# Fitting a nanobody to the helices of an HPt domain

The surface covered by this nanobody was a mostly helical patch on an HPt domain-containing protein from Sinirhodobacter. A tryptophan, a valine and an alanine formed its nonpolar center, with glutamates, glutamines and an arginine around the rim.

Target sequence: MGTVSSIRIEEGVRVDPDRVLRLAARLGRIDAAHLISATRQDLIEQFARIELAVGQGDAGQAAWTAVEVERLADQVGMIGLARVARDLQDCCARDDRPALEAVTARLIRIGERSLSAMGVLAGRRG

Starting nanobody: QVQLVESGGGSVQAGGSLRLSCAASGNIDDNLVIGWFRQGPGKEREGVASILLSKDITYYTDSVKGRFTISQDNAKNTIYLQMNSLKPEDTAMYFCAGMEFDPNSYLDVSKFDYWGRGTQVTVSS

Backbone model:
């Protein structure tokens, strides 16, 4: 029965447009766009680091990196990504290899979709 | 502005256990990482285990996995290192240290800014 996997897949991409608006209101449109662009580049690097750590069996490094993914995602309102990053941290703490691999795959999938969604929002503003 | 005080060191026969304590005080914020380091005779100081206090995320060097556990008591601002199945190779001065969270470093001696004075652990054959 794949019910649990289906539930996790259906979390989907959630980006908080109010967070993007609040960033623009606080920083100005140009500086907010730069922050969003820098955050997207950082996230791409962190995804690669998580994949490498999990592939090498280094759950400690994966958990450590997932803390940063959560922080970056929260900064720009990527709610779905932040939640998956927390799930990955929990999997690392339990030393559950199959769950860790499944959550890592979901993090990459949700992460790529979140980066694409944020890129569209940034383009509409810029 | 974090002060760290270790206790709990001593002598034990191989196979035994010890629990080290690190009392933390001062400006403790959500980014504080506490680590345990050790330095054996004639050796460089090396990382043992670390914990990000706000999220309870831990990391262990390979040689202690399964034998040592880092933990915390939030109410007392105290970090513990439970050391089981001790070996003579674990003989060292053990230090509690603190740093601000760094996504790229979890046990790098050069990144830790706050240091205790150390507590001696001696494991006899």
């Amino acid at each position: 029965m794949g019910t649990v996997s289906s539930i996790r897949i259906e979390e989907g991409v959630r980006v908080d447009p109010d967070r993007v608006l609040r960033l623009a209101a606080r920083l100005g449109r140009i500086d907010a766009a730069h922050l969003i662009s820098a955050t997207r580049q950082d996230l791409i690097e962190q995804f690669a680091r998580i994949e490498l750590a999990v592939g090498q069996g280094d759950a400690g490094q994966a958990a450590w990196t997932a803390v940063e993914v959560e922080r970056l995602a929260d900064q720009v309102g990527m709610i779905g990504l932040a939640r998956v990053a927390r799930d990955l941290q929990d999997c690392c703490a339990r030393d559950d290899r199959p769950a860790l691999e499944a959550v890592t795959a979901r993090l990459i999938r949700i992460g790529e979709r979140s980066l694409s969604a944020m890129g569209v929002l940034a383009g509409r503003r810029g | 502005q974090v002060q760290l005080v270790e206790s709990g060191g001593g002598s034990v026969q191989a196979g035994g256990s010890l629990r080290l304590s690190c009392a933390a005080s001062g400006n403790i914020d959500d980014n504080l990482v506490i680590g345990w380091f050790r330095q054996g005779p004639g050796k460089e100081r090396e990382g043992v285990a670390s914990i990000l206090l706000s999220k309870d995320i831990t990391y262990y060097t390979d040689s202690v996995k399964g034998r040592f556990t880092i933990s915390q008591d939030n109410a007392k601002n105290t970090i513990y290192l439970q050391m089981n199945s001790l070996k003579p190779e674990d003989t060292a001065m053990y230090f509690c240290a603190g740093m601000e969270f760094d996504p790229n470093s979890y046990l790098d001696v050069s990144k830790f800014d706050y240091w205790g004075r150390g507590t001696q652990v001696t494991v006899s054959s």

Every structure and binding outcome described here came from computation, and none was measured in an experiment. Residues are numbered sequentially along each chain, without an antibody numbering scheme.

At the start, the nanobody's three binding loops, CDR1 to CDR3, gathered around target Trp64 and Val67. A script then chose substitutions, making each variant from the best design so far, the incumbent.

## 1. I57V

In the binder's CDR2, Ile57 rested against target Ala63 and Gln89. Shortening it to valine was predicted to stabilize the complex, and this variant became the incumbent.

Val57 touched target Ala63, Trp64 and Val67, while binder Tyr59 gained a contact with Trp64. The smaller side chain probably let the loop settle closer to the nonpolar center.

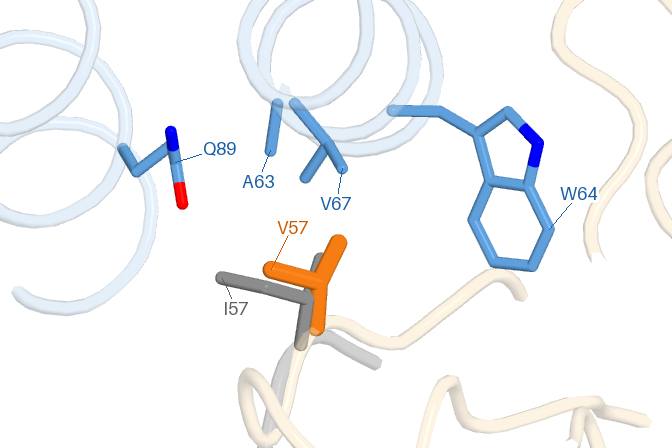
I57V with the old side chain in gray, the new one in orange, and target Ala63, Trp64, Val67 and Gln89 in blue. Each close-up shows one of several predicted models, with close polar atoms joined by dashes; the text counts only contacts that most of the models share.

## 2. S105T+D113K

Both substitutions fell in CDR3, where Ser105 only grazed target Trp64 and Asp113 had no lasting contact with the target. Predicted binding was essentially unchanged, so the incumbent stayed.

Thr105 made a backbone hydrogen bond to target Trp64, and Lys113 remained out of contact. Together, the new bond and the charge reversal brought no evident benefit.

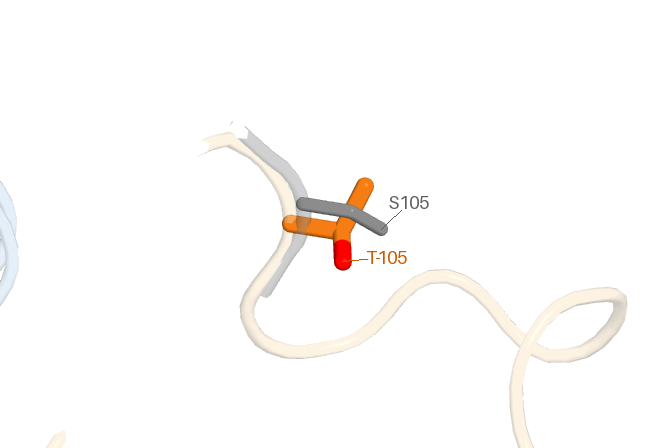
The S105T substitution, with no target residue near enough to be drawn.

## 3. P103A+S105G

Binder Pro103 lay against target Glu68, and Ser105 brushed target Trp64. With alanine and glycine in their places, the nanobody was far less likely to bind, by the model.

Ala103 still touched target Glu68, as binder Phe101 now did too, but Gly105 made no stable contact. Losing a proline and adding a glycine both free the backbone, so CDR3 may have become too flexible.

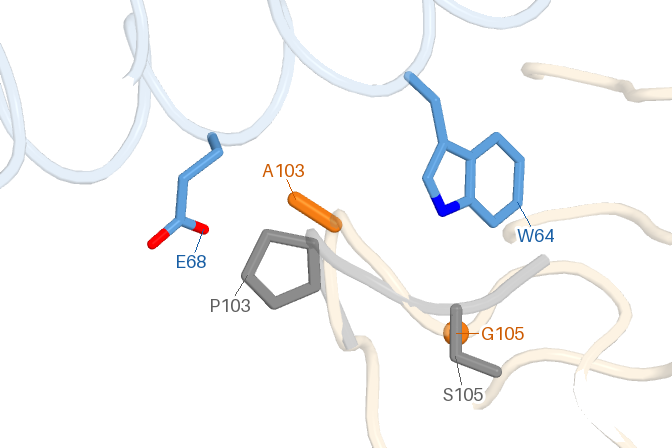
P103A+S105G beside target Trp64 and Glu68.

## 4. T58S+Y106T

Thr58 in CDR2 made glancing contact with target Gly60, while Tyr106 in CDR3 leaned on target Gln61 and Trp64. The predicted effect of shrinking both was about neutral, and the incumbent was kept.

Ser58 had no persistent contact, and Thr106 retained only target Trp64. An aromatic ring at binder position 106 thus seemed dispensable, at least in this pairing.

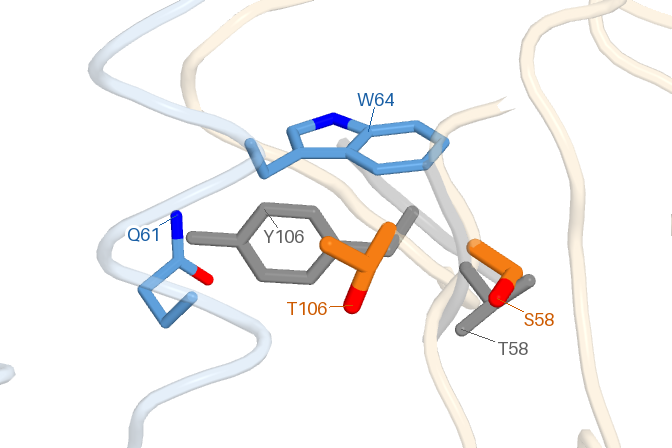
T58S+Y106T with target Gln61 and Trp64.

## 5. D102N+P103N

This variant put asparagines in place of CDR3's Asp102, which had a backbone hydrogen bond to target Trp64, and Pro103, which met target Glu68. It was predicted to diminish binding sharply.

Both contacts survived, and Asn103 added a hydrogen bond to target Gln46, so the contacts did not explain the drop. Losing the proline's rigidity was again a plausible cause, though the lost negative charge could also have mattered.

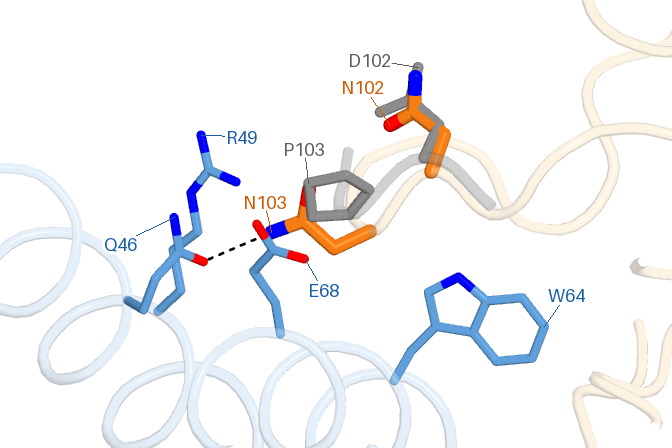
D102N+P103N near target Gln46, Arg49, Trp64 and Glu68.

## 6. L52F+Y106R

Leu52 in CDR2 sat against target Val67, and binder Tyr106 against target Gln61 and Trp64. Exchanging them for phenylalanine and arginine had a strongly negative predicted effect.

Phe52 reached target Trp64 as well as Val67. Arg106 kept the tyrosine's partners and hydrogen-bonded to target Gln61. However, binder Tyr59 lost its contact with Trp64, suggesting that the larger ring crowded the center. The new charge may have contributed too.

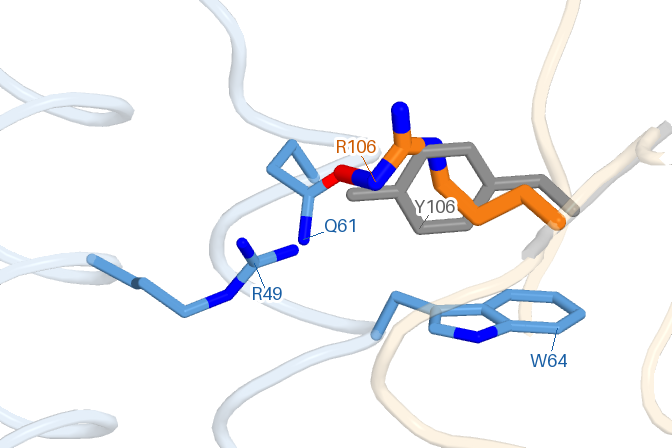
Y106R alongside target Arg49, Gln61 and Trp64.

## 7. Y59R+Y106L

Two binder tyrosines changed together: Tyr59 in CDR2, which covered target Gly60 and Trp64, and Tyr106, next to target Gln61 and Trp64. The pair was predicted to destabilize the complex severely.

Arg59 touched target Trp64 and hydrogen-bonded to Gln61 but left Gly60, while Leu106 merely skimmed Gln61. Since variant 4 had tolerated losing Tyr106, suspicion fell more on position 59, where a flat ring may suit the exposed backbone at a glycine. Neither substitution was tested alone.

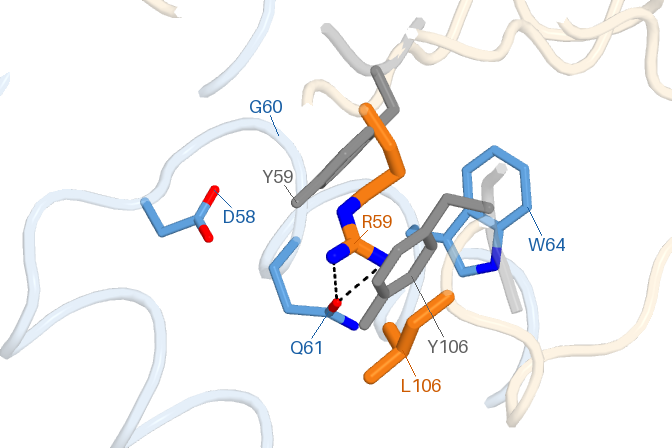
Y59R+Y106L with target Asp58, Gly60, Gln61 and Trp64.

## 8. F101V+N104D

In CDR3, Phe101 spanned target Trp64 and Val67, and Asn104 hydrogen-bonded to target Arg49. Valine and aspartate at these positions made binding much less likely, by the model.

The variant could not be placed reliably on the target, leaving no new contacts to interpret. Aspartate would ordinarily suit a neighboring arginine, so removal of the ring from the nonpolar center seemed the likelier cause.

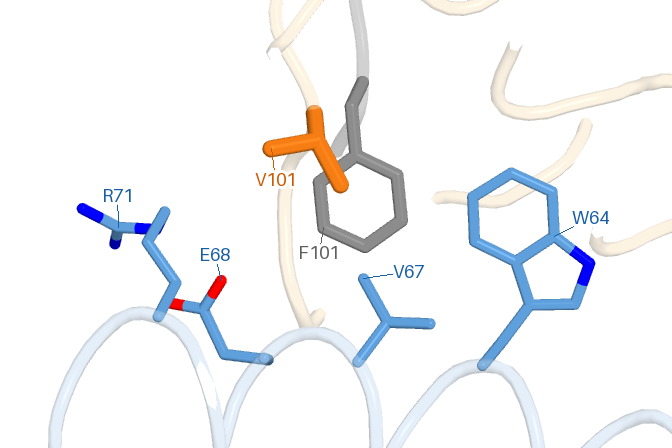
F101V beside target Trp64, Val67, Glu68 and Arg71.

## 9. V57L+F101Y

Binder Val57 nestled among target Ala63, Trp64 and Val67, sharing the latter two with binder Phe101. Enlarging both side chains was predicted to diminish binding.

Leu57 lost target Val67, and binder Tyr59 lost target Trp64. Tyr101 kept the old contacts, added target Glu68 and hydrogen-bonded to the backbone of Trp64 and Glu68. Binder Pro103 also gained backbone hydrogen bonds to target Gln61 and Thr65, and binder Asn104 pressed against target Arg49. These additions apparently could not offset a poorer fit of CDR2.

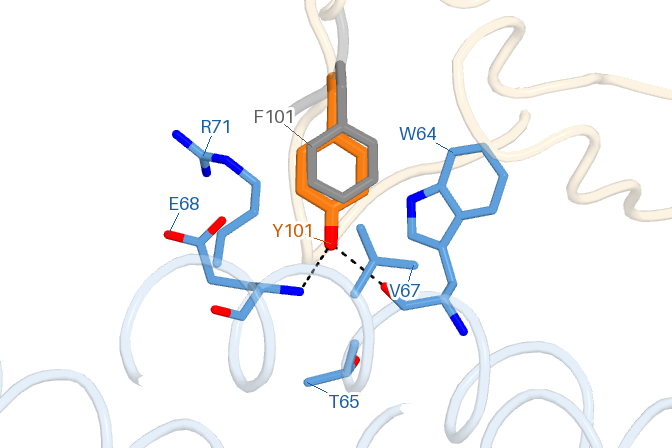
F101Y among target Trp64, Thr65, Val67, Glu68 and Arg71.

## 10. I34V+N104Y

Ile34 in CDR1 had no regular contact with the target, whereas binder Asn104 held a hydrogen bond to target Arg49. The predicted effect of valine and tyrosine here was positive, and both joined I57V in the new incumbent.

Tyr104 lay along target Arg49 and hydrogen-bonded to Glu45 and Gln46. Tyrosine suits such a rim, offering a ring to an arginine and a hydroxyl to polar neighbors. That probably explained the gain, although Val34, still out of contact, could have helped indirectly.

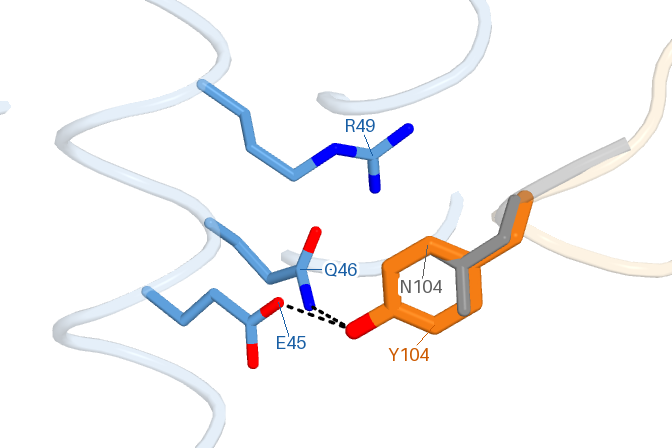
N104Y with target Glu45, Gln46 and Arg49.

## 11. D29P+S105I

Asp29 in CDR1 made no sustained contact, and Ser105 in CDR3 touched target Trp64 only lightly. Replacing them with proline and isoleucine was predicted to boost binding, and both were carried forward.

Pro29 stayed off the target, while Ile105 formed a backbone hydrogen bond to target Trp64. Threonine had made that bond in variant 2 without a gain, so the contacts alone fell short of an explanation. Either new residue might have steadied its loop.

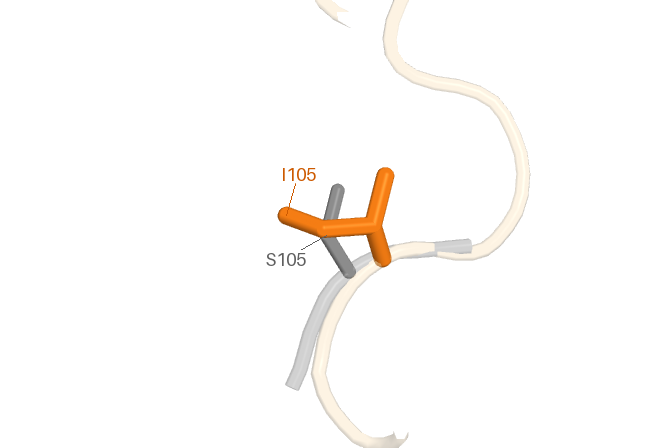
The S105I substitution, with no target residue within drawing distance.

## 12. L52V+I105W

Binder Leu52 adjoined target Val67, and the recently added Ile105 had its backbone bond to target Trp64. Switching to valine and tryptophan was predicted to destabilize the complex greatly.

No dependable binding arrangement emerged. Valine may have been too short to fill the leucine's space, or tryptophan too bulky for CDR3.

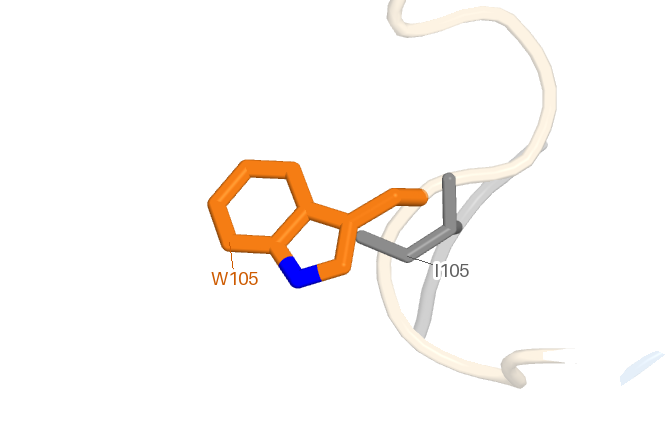
I105W laid onto the incumbent's pose, with no target residue close enough to show.

## 13. I51T+P103Y

Ile51 in CDR2 had marginal contact with target Trp64. Binder Pro103 touched target Glu68 and by now also made a backbone hydrogen bond to target Arg49. By the model, the variant with threonine and tyrosine was far less likely to bind.

Its position on the target was uncertain. The result fitted a role for Pro103 in shaping CDR3, though a polar residue at position 51 might also have disturbed the nanobody's own packing.

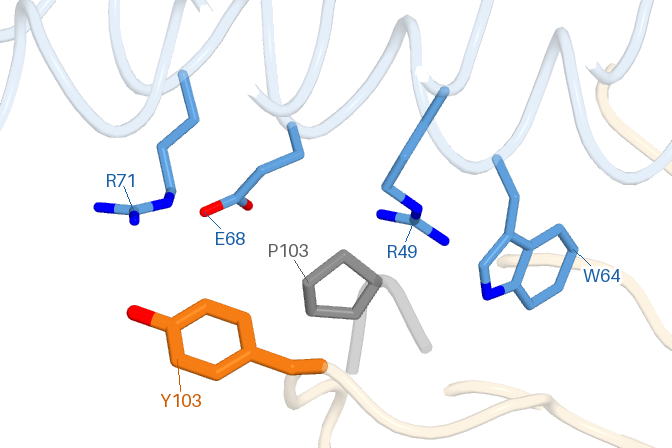
P103Y overlaid on the incumbent's pose, near target Arg49, Trp64, Glu68 and Arg71.

## 14. T58H+F101N

Histidine replaced binder Thr58, at the fringe of target Gly60 and Trp64, and asparagine replaced Phe101, which covered target Trp64 and Val67. The predicted effect was negative and large.

The model found no convincing placement. As in variant 8, a ring had been taken from the nonpolar center, and a small polar amide was probably a poor replacement. The histidine's share remained unknown.

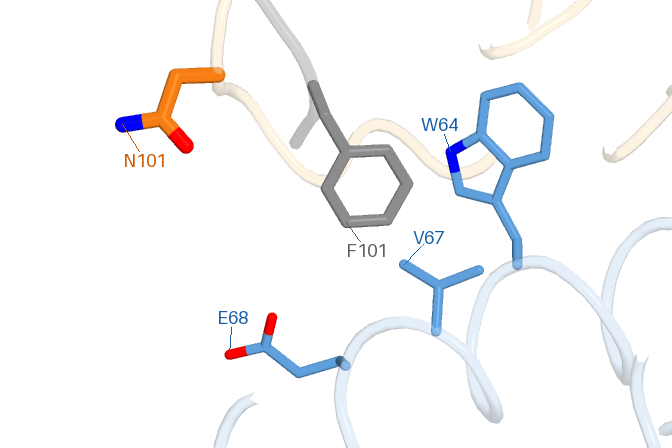
F101N superimposed on the incumbent's pose, with target Trp64, Val67 and Glu68.

## 15. T58K+D102P

Binder Thr58, which skirted target Gly60 and Trp64, became lysine, and Asp102, with its backbone bond to Trp64, became proline. This combination was predicted to diminish binding steeply.

The resulting complex was too uncertain to assign contacts. Proline restricts the backbone and lacks an amide hydrogen, so it may have disrupted the bond to target Trp64, although the lysine could not be cleared of blame.

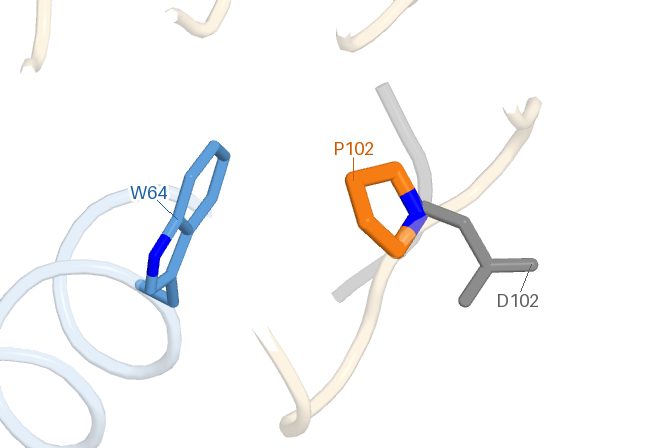
D102P next to target Trp64.

## The resulting design

The best design overall was variant 11, carrying D29P+I34V+I57V+N104Y+S105I. By the model, it was far more likely to bind than the starting nanobody, and its interface was predicted with confidence.

Final nanobody: QVQLVESGGGSVQAGGSLRLSCAASGNIPDNLVVGWFRQGPGKEREGVASILLSKDVTYYTDSVKGRFTISQDNAKNTIYLQMNSLKPEDTAMYFCAGMEFDPYIYLDVSKFDYWGRGTQVTVSS

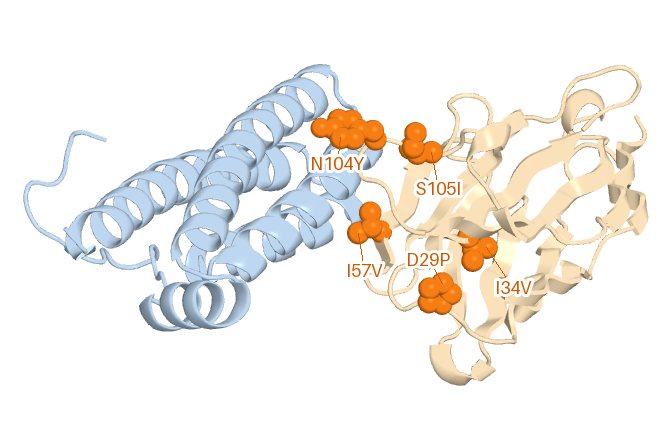
The whole final complex, with the target in pale blue, the binder in pale orange and the side chains that differ from the start as orange spheres.

## What this target wants from a binder

The predictions favored a snug nonpolar cover over target Trp64 and Val67, built from binder Val33, Leu52 and a compact Val57, with rings at Tyr59 and Phe101. Binder positions 102 and 105 added backbone hydrogen bonds to Trp64. At the rim, binder Lys55 formed a salt bridge with target Glu70, and a tyrosine at 104 engaged target Glu45, Gln46 and Arg49. Binder Tyr106 also ended up bonded to Arg49, though threonine had earlier been tolerated there.

Because most substitutions came in pairs, the warnings are tentative. The predictions disfavored replacing binder Pro103, putting proline at 102, removing the rings at 59 or 101, resizing Leu52 and enlarging Val57. They favored preserving the central fit and the shape of CDR3 over adding hydrogen bonds at their expense.